Tuning a helical minibinder against a response regulatory domain

The target was a response regulatory domain-containing protein from unclassified Candidatus Omnitrophota. Its binding site spanned two helical stretches and nearby loop residues.

Target sequence: MRKILIIDDEVGVIRYYKKLLESEGYSVLTAKNAAEGNMAMLTARDIDLIMLDINMPQVDGVYMWDVIQEYNDKLKVLIFSVRNIEEQKRYLPLATDYFDKSQSVEILLNKVSSLLGSKKPETMRASS

Starting minibinder, 63 residues: MSEEERKKLREIIELAEEYTREYRELFERAEKLPGEEREHMERVIRKSRGVAFLGLEKALEAL

Folding the sequences together gives this model.
């Protein structure tokens, strides 16, 4: 089971995306700030994707990005923000991919699936 | 200091104590790794600790 860490300071946002991704078969850890995100990453050690919000109070996503890169510069990082993609790329140009929260959920799921390369999807669902 | 500010200060202090314990455990785990891998993980842990306490410092400044 692929494991995703969501780092976002907005509880409602975290809860929404966690439920969405769990319904697609992912294991999801959540963190409301950079410190929790770093702790989860270093404790779990099997994170396959980090979804990183760049609009967090006190310590923004750039500081978290620096820790992630020191830990494992091959770790996939999807920036997800209310800011448009161009602005996200200006903040963190080397992230694996970007998602604008105003876009549809289907776009997010396609990006996540593409980044993680599901090991089970010879079939879409058990009933199909 | 308002009651709300006192509550936030207590939360910051509790987090600092929690981070101290958690980072100690992470360093203890890293010490069990072989040479180069240990040094790498210790660098990551130090950087992570720096970010964590920077967040607490900024939270304190906002009071």
């Amino acid at each position: 089971m692929r494991k995703i860490l969501i780092i976002d300071d907005e509880v409602g946002v975290i809860r929404y995306y966690k439920k969405l991704l769990e319904s697609e078969g992912y294991s999801v850890l959540t963190a409301k700030n950079a410190a929790e995100g770093n702790m989860a990453m270093l404790t779990a050690r099997d994170i396959d994707l980090i979804m990183l919000d760049i609009n967090m109070p006190q310590v923004d996503g750039v500081y978290m990005w620096d820790v992630i890169q020191e830990y494992n510069d091959k770790l996939k990082v999807l920036i997800f923000s209310v800011r448009n993609i161009e602005e996200q790329k200006r903040y963190l140009p080397l992230a694996t991919d970007y998602f604008d929260k105003s876009q549809s959920v289907e776009i997010l799921l396609n990006k996540v699936s593409s980044l993680l390369g599901s090991k089970k999807p010879e079939t879409m669902r058990a009933s199909s | 200091m308002s009651e709300e500010e006192r509550k936030k200060l207590r939360e910051i202090i509790e987090l600092a104590e929690e981070y101290t314990r958690e980072y100690r455990e992470l360093f203890e785990r890293a010490e069990k790794l072989p040479g180069e891998e240990r040094e790498h993980m210790e660098r990551v842990i130090r950087k992570s600790r720096g970010v964590a306490f920077l967040g607490l410092e900024k939270a304190l400044e906002a009071l």

The binder's first helix rested against target A35, M39 and L42. Its second reached from target Y71 and the acidic E70, past N38 and Y63, to Q58 and V59 in a loop. All structures and binding effects here were computed, not measured. Each step mutated the parent sequence, meaning the best binder up to that point.

1. The first step changed E to Q at position 22, I to L at 45 and G to E at 55. E22 had rested on target M39, while I45 only grazed target L42, and G55 grazed target Q58 and V59. In the model, this variant looked like a better binder and became the parent sequence. Q22 kept its contact and L45 settled against L42. E55 lay against target N33, A34, A35 and V59, hydrogen bonding to the backbone of A34 and A35. A carboxylate suits the exposed amides at the start of a helix, which may have helped, though no mutation was tested alone. Binder S48 also gained a hydrogen bond to target N38.

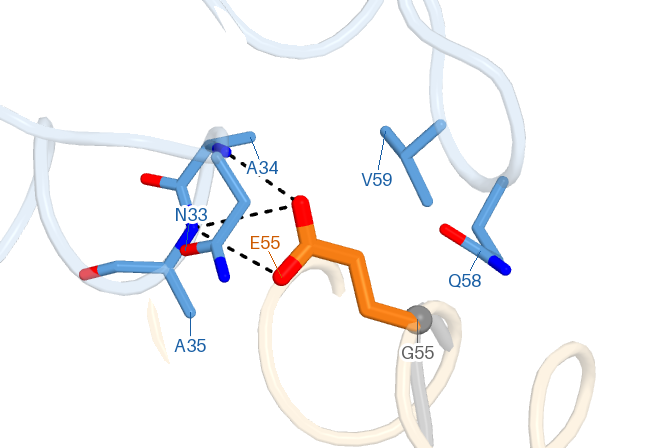
G to E at position 55 (old residue gray, new orange), with target N33, A34, A35, Q58 and V59 in blue. Dashes in these pictures mark polar contacts in a single prediction; a bond that most other predictions lack is treated as absent in the text.

2. Next came R to I at position 43, K to H at 47 and A to M at 59. R43 and K47 had both formed salt bridges with target E70, and A59 had brushed target Q58. Binding was expected to be far weaker than the parent's. H47 hydrogen bonded to E70 and M59 leaned on Q58, but I43 hardly reached E70. Losing both salt bridges probably outweighed the new contacts.

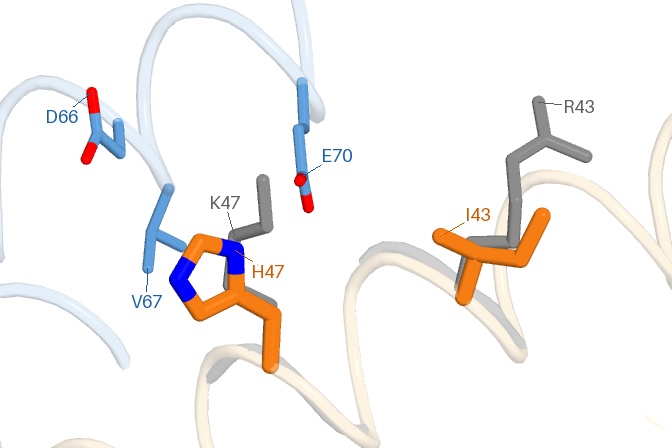
K to H at position 47 and R to I at 43, with target D66, V67 and E70.

3. This step changed V to L at position 51, L to M at 54 and E to R at 55. V51 and L54 had covered target Y63, while E55 bonded to the target backbone. The prediction was a large setback, with no reliable placement of the binder. Arginine cannot accept hydrogen bonds as glutamate does, a plausible cause, although altered packing around Y63 could also have mattered.

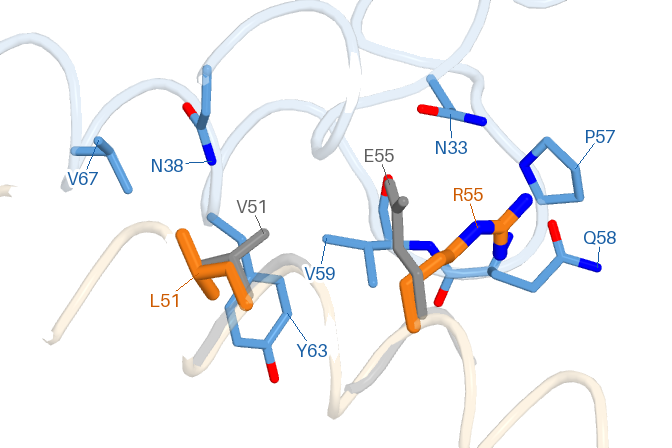
E to R at position 55 and V to L at 51, overlaid on the parent's pose near target N33, V59 and Y63.

4. The mutations were Y to L at position 23, M to I at 41 and A to S at 59. Y23 had contacted target M39, M41 target Y71, and A59, faintly, target Q58. The modelled variant looked like a worse binder than the parent. L23 scarcely met M39, I41 lost steady contact, and binder K47 lost its salt bridge. The replacements at 23 and 41 may have lacked the reach to cover these hydrophobic groups.

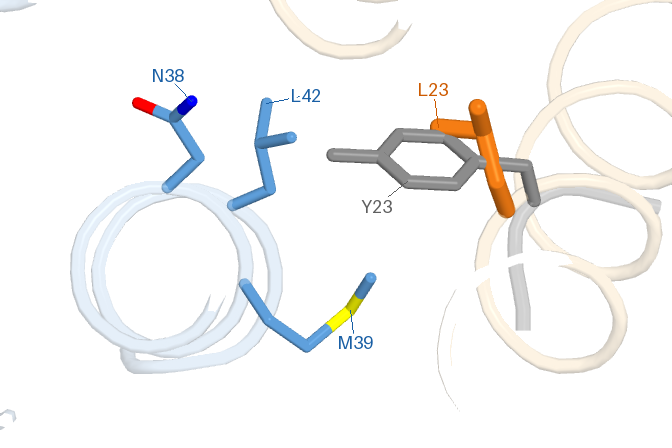
Y to L at position 23, with target N38, M39 and L42.

5. A single mutation, S to A at position 48, removed a hydroxyl that had hydrogen bonded to target N38. Binding was expected to be stronger, and this became the parent sequence. A48 still sat against N38, though binder K47 and A52 lost some packing. The contacts did not explain the gain, but alanine favors helices and is easier to bury than serine, and either could have contributed.

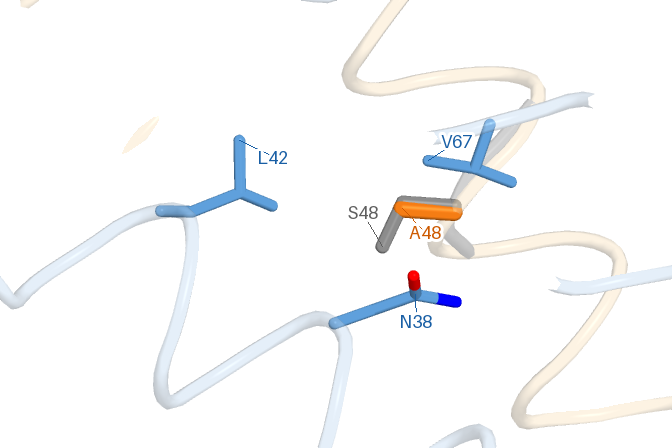
S to A at position 48, with target N38, L42 and V67.

6. R to K at position 24 altered a first-helix residue with no stable target contact. It was predicted to be a wash, so the parent stayed. Lysine kept the charge and likewise made no lasting contact.

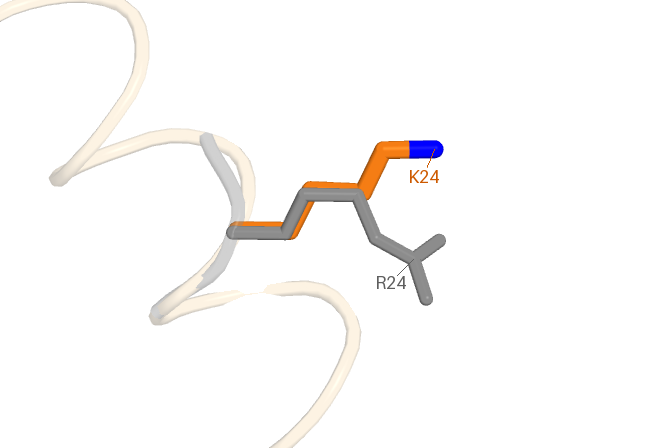
R to K at position 24, with no target residue nearby.

7. This step changed L to D at position 45, A to V at 52 and L to I at 54. L45 had rested on target L42, A52 had skimmed target A35, and L54 had covered target V59 and Y63. The variant looked like a far worse binder in the prediction, which gave no trustworthy pose. A charge against L42 was probably costly, and the beta-branched valine and isoleucine may also have suited the helix poorly.

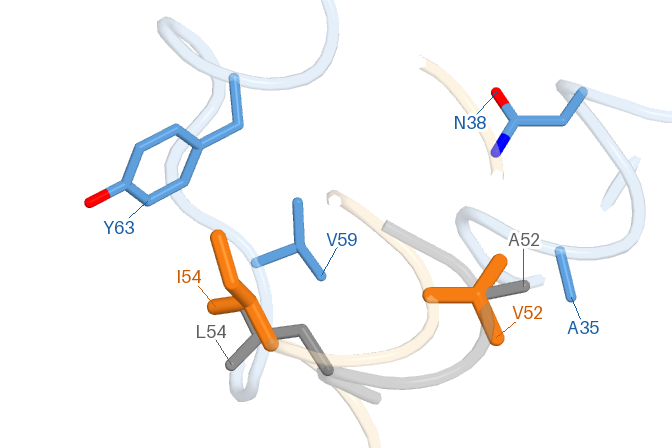
L to I at position 54 and A to V at 52, with target A35, N38, V59 and Y63.

8. Next were K to N at position 47, A to V at 48 and V to S at 51, whose original residues had met target E70, N38 and Y63, respectively. Expected binding was far weaker than the parent's, and the binder's placement was uncertain. Lost charge at 47, crowding at 48 and lost hydrophobic surface at 51 were all possible causes.

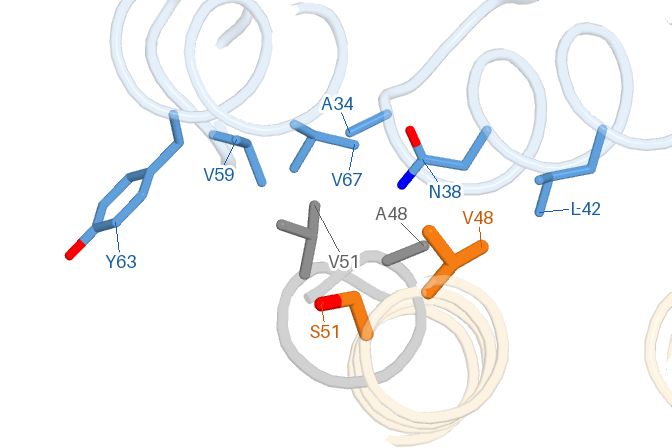
A to V at position 48 and V to S at 51, with target N38, L42, Y63 and V67.

9. E to R at position 18 reversed a charge on the first helix, where E18 had no regular target partner. It was predicted to be a wash and was not kept. R18 did form a salt bridge with target E36, but such peripheral pairs compete with water and may add little.

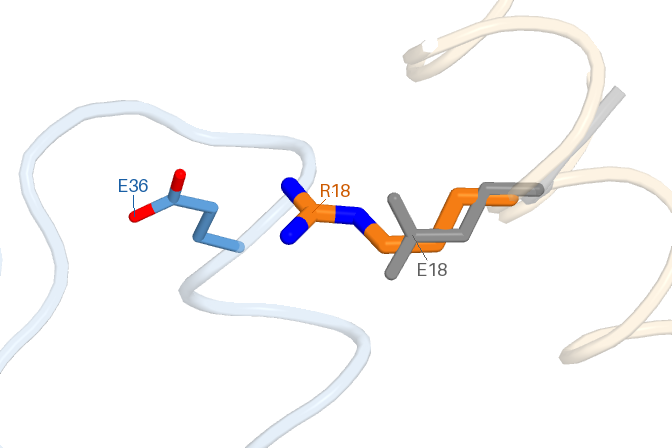
E to R at position 18, with target E36.

10. E to Q at position 11 neutralized a first-helix residue outside the interface. The modelled variant looked neither better nor worse than the parent. Q11 also stayed clear of the target, presumably leaving the charge there unimportant.

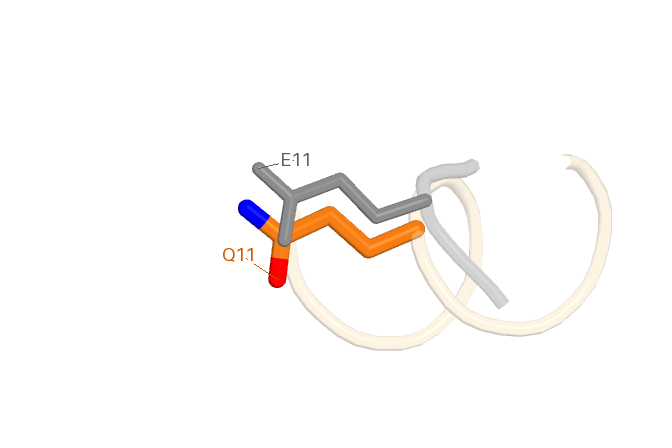
E to Q at position 11, with no target residue nearby.

11. This step changed V to I at position 44, A to Y at 48 and A to Q at 52. V44 had nestled against target E70 and Y71, A48 against target N38, and A52 had just reached target A35. Binding was expected to be far weaker than the parent's. The binder adopted a different pose, in which none of the new residues held a contact. The larger side chains, perhaps tyrosine especially, probably did not fit the original arrangement.

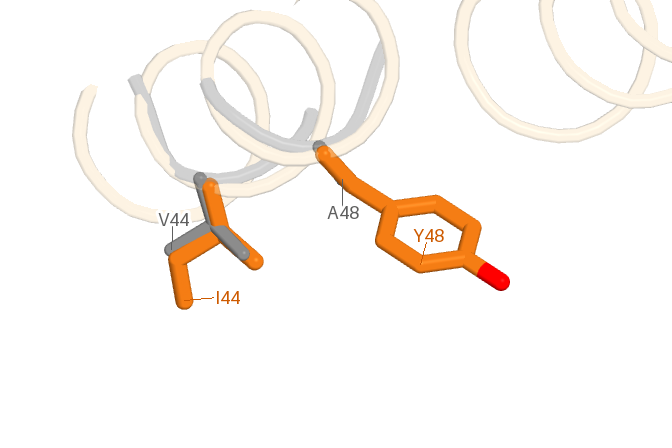
V to I at position 44 and A to Y at 48, with the parent overlaid on the variant's pose and no target residue nearby.

12. K to R at position 8 exchanged basic residues at a first-helix site away from the interface. The computed result was a wash, and R8 found no target partner either.

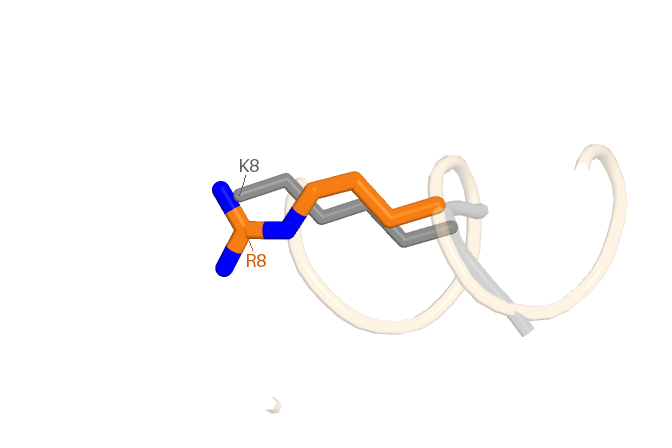
K to R at position 8, with no target residue nearby.

13. The mutations were S to T at position 2, R to E at 6 and K to R at 58. Only K58 had consistently touched the target, at Q58. The variant looked like a better binder in the model and became the parent sequence. R58 kept that contact and hydrogen bonded to the target's Q58 backbone and Y63, while binder E55 slipped off target A35. Arginine's broad head can donate to several partners, a likely explanation, though T2 and E6, both still off the interface, were not tested separately.

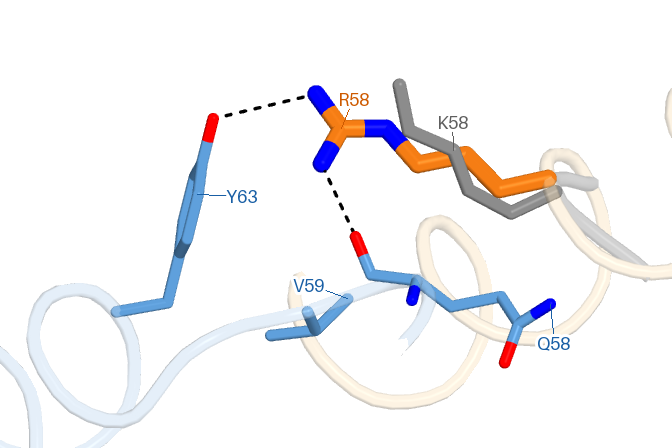
K to R at position 58, with target Q58, V59 and Y63.

14. E to R at position 18 returned on the new parent, where E18 still lacked a target partner. Binding was expected to be on par with the parent's. This time R18 made no steady contact, suggesting that its earlier salt bridge was marginal.

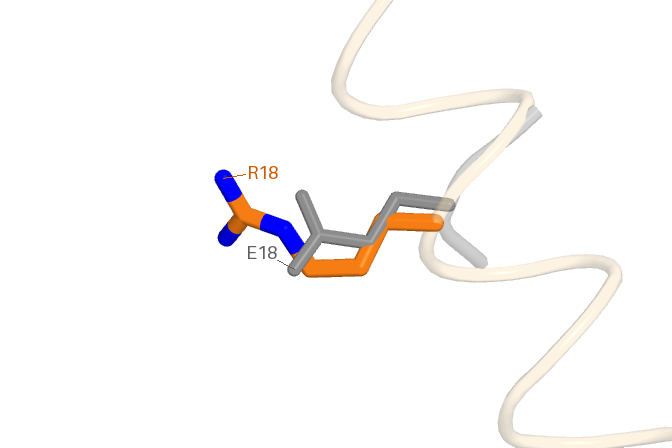
E to R at position 18, with no target residue nearby.

15. Next came E to P at position 3, E to R at 14 and L to A at 60, all helical sites without lasting target contacts. Together they were a predicted wash. Binder A59 settled against target Q58, but the new residues stayed off the interface, which probably explained the indifference.

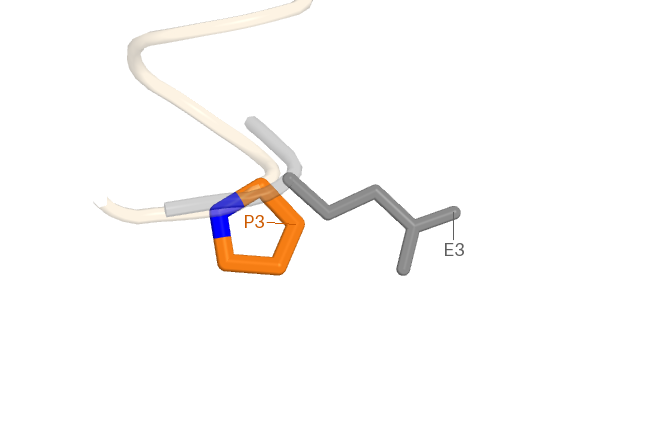
E to P at position 3, with no target residue nearby.

16. This step combined E to R at position 18, P to G at 34 and L to A at 60, none previously engaged with the target. The modelled variant looked neither better nor worse than the parent. R18 grazed target E36, and binder A52 and A59 met target A35 and Q58, respectively, apparently to little effect.

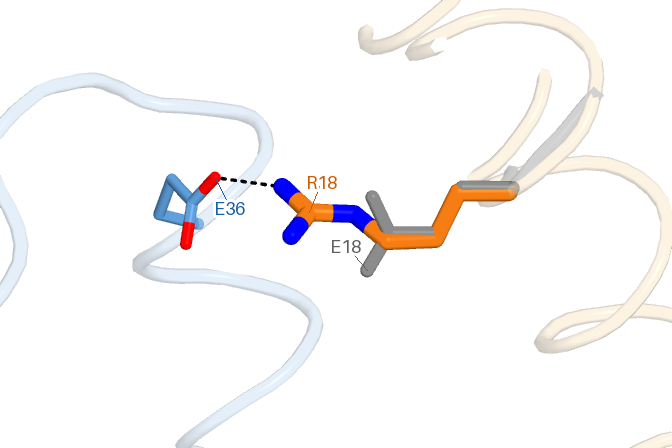
E to R at position 18, with target E36.

17. P to G at position 34 was then tried alone, in the binder's connecting loop, clear of the target. Expected binding matched the parent's. G34 made no stable contact, and any added flexibility seemed tolerated.

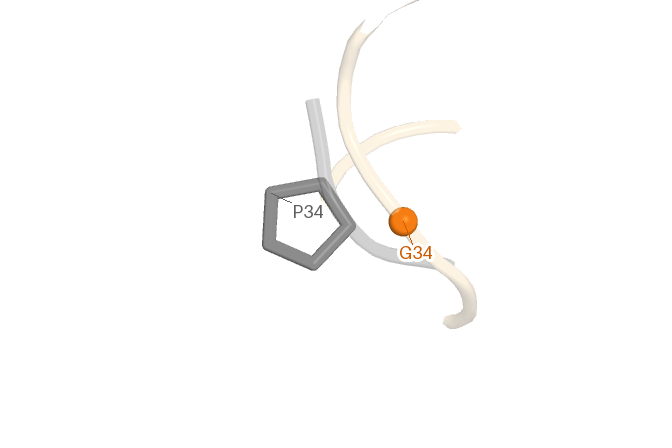
P to G at position 34, with no target residue nearby.

18. The mutations were M to L at position 41, V to A at 44 and R to M at 58. M41 and V44 had rested on target Y71, and R58 had bonded to target Q58 and Y63. The prediction was a large setback. All the replacements still touched the target, but the hydrogen bonds at 58 vanished, as did the bond from binder H40 to the target's E70 backbone. Those losses probably hurt, perhaps along with the smaller side chain at 44.

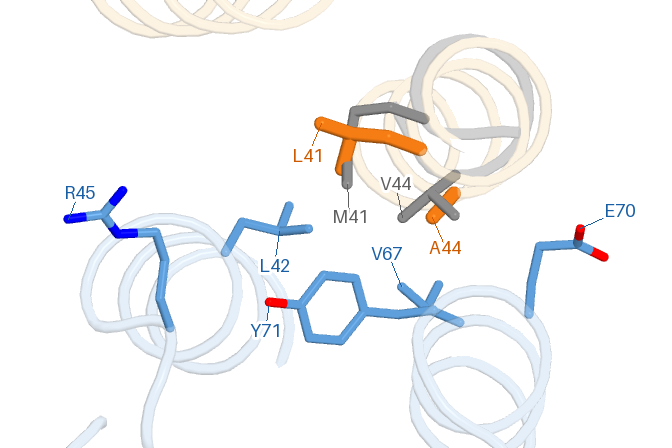
V to A at position 44 and M to L at 41, with target L42, V67, E70 and Y71.

The best design came from step 13 and carried the mutations of steps 1, 5 and 13. It was predicted to bind far better than the start, with a confidently modelled interface.

Final sequence: MTEEEEKKLREIIELAEEYTRQYRELFERAEKLPGEEREHMERVLRKARGVAFLELERALEAL

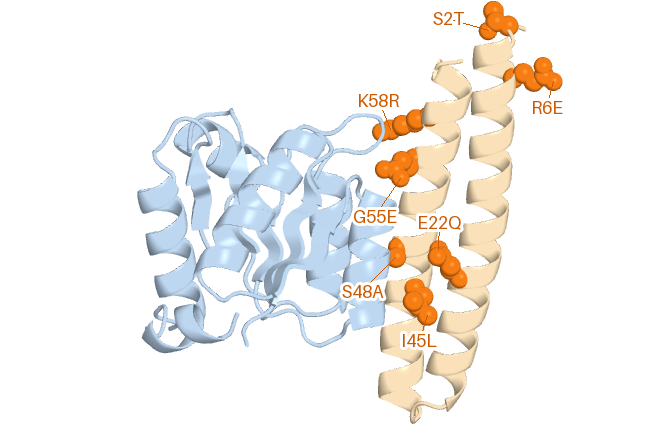
The final complex, with the target pale blue, the binder pale orange and side chains that differ from the start as orange spheres.

The predictions favored a binder that covered the target's hydrophobic groups: binder Y23 and L26 on M39, L45 on L42, M41 and V44 on Y71, and V51 and L54 on Y63. Facing target N38, position 48 did best with a small alanine. Polar contacts flanked this core. At one end, the binder's positive R43 and K47 paired with target E70, K47 also reached D66, and H40 bonded to the E70 backbone. At the other, binder E55 accepted a hydrogen bond from the target's A34 backbone, while R58 donated to target Q58 and Y63.

The predictions disfavored variants that added bulk around position 48, put charged or polar residues at 45 or 51, shortened the side chains at 23 and 41, or removed the flanking salt bridges and hydrogen bonds, though all of these came as combined mutations. Changes confined to positions outside the interface made little predicted difference.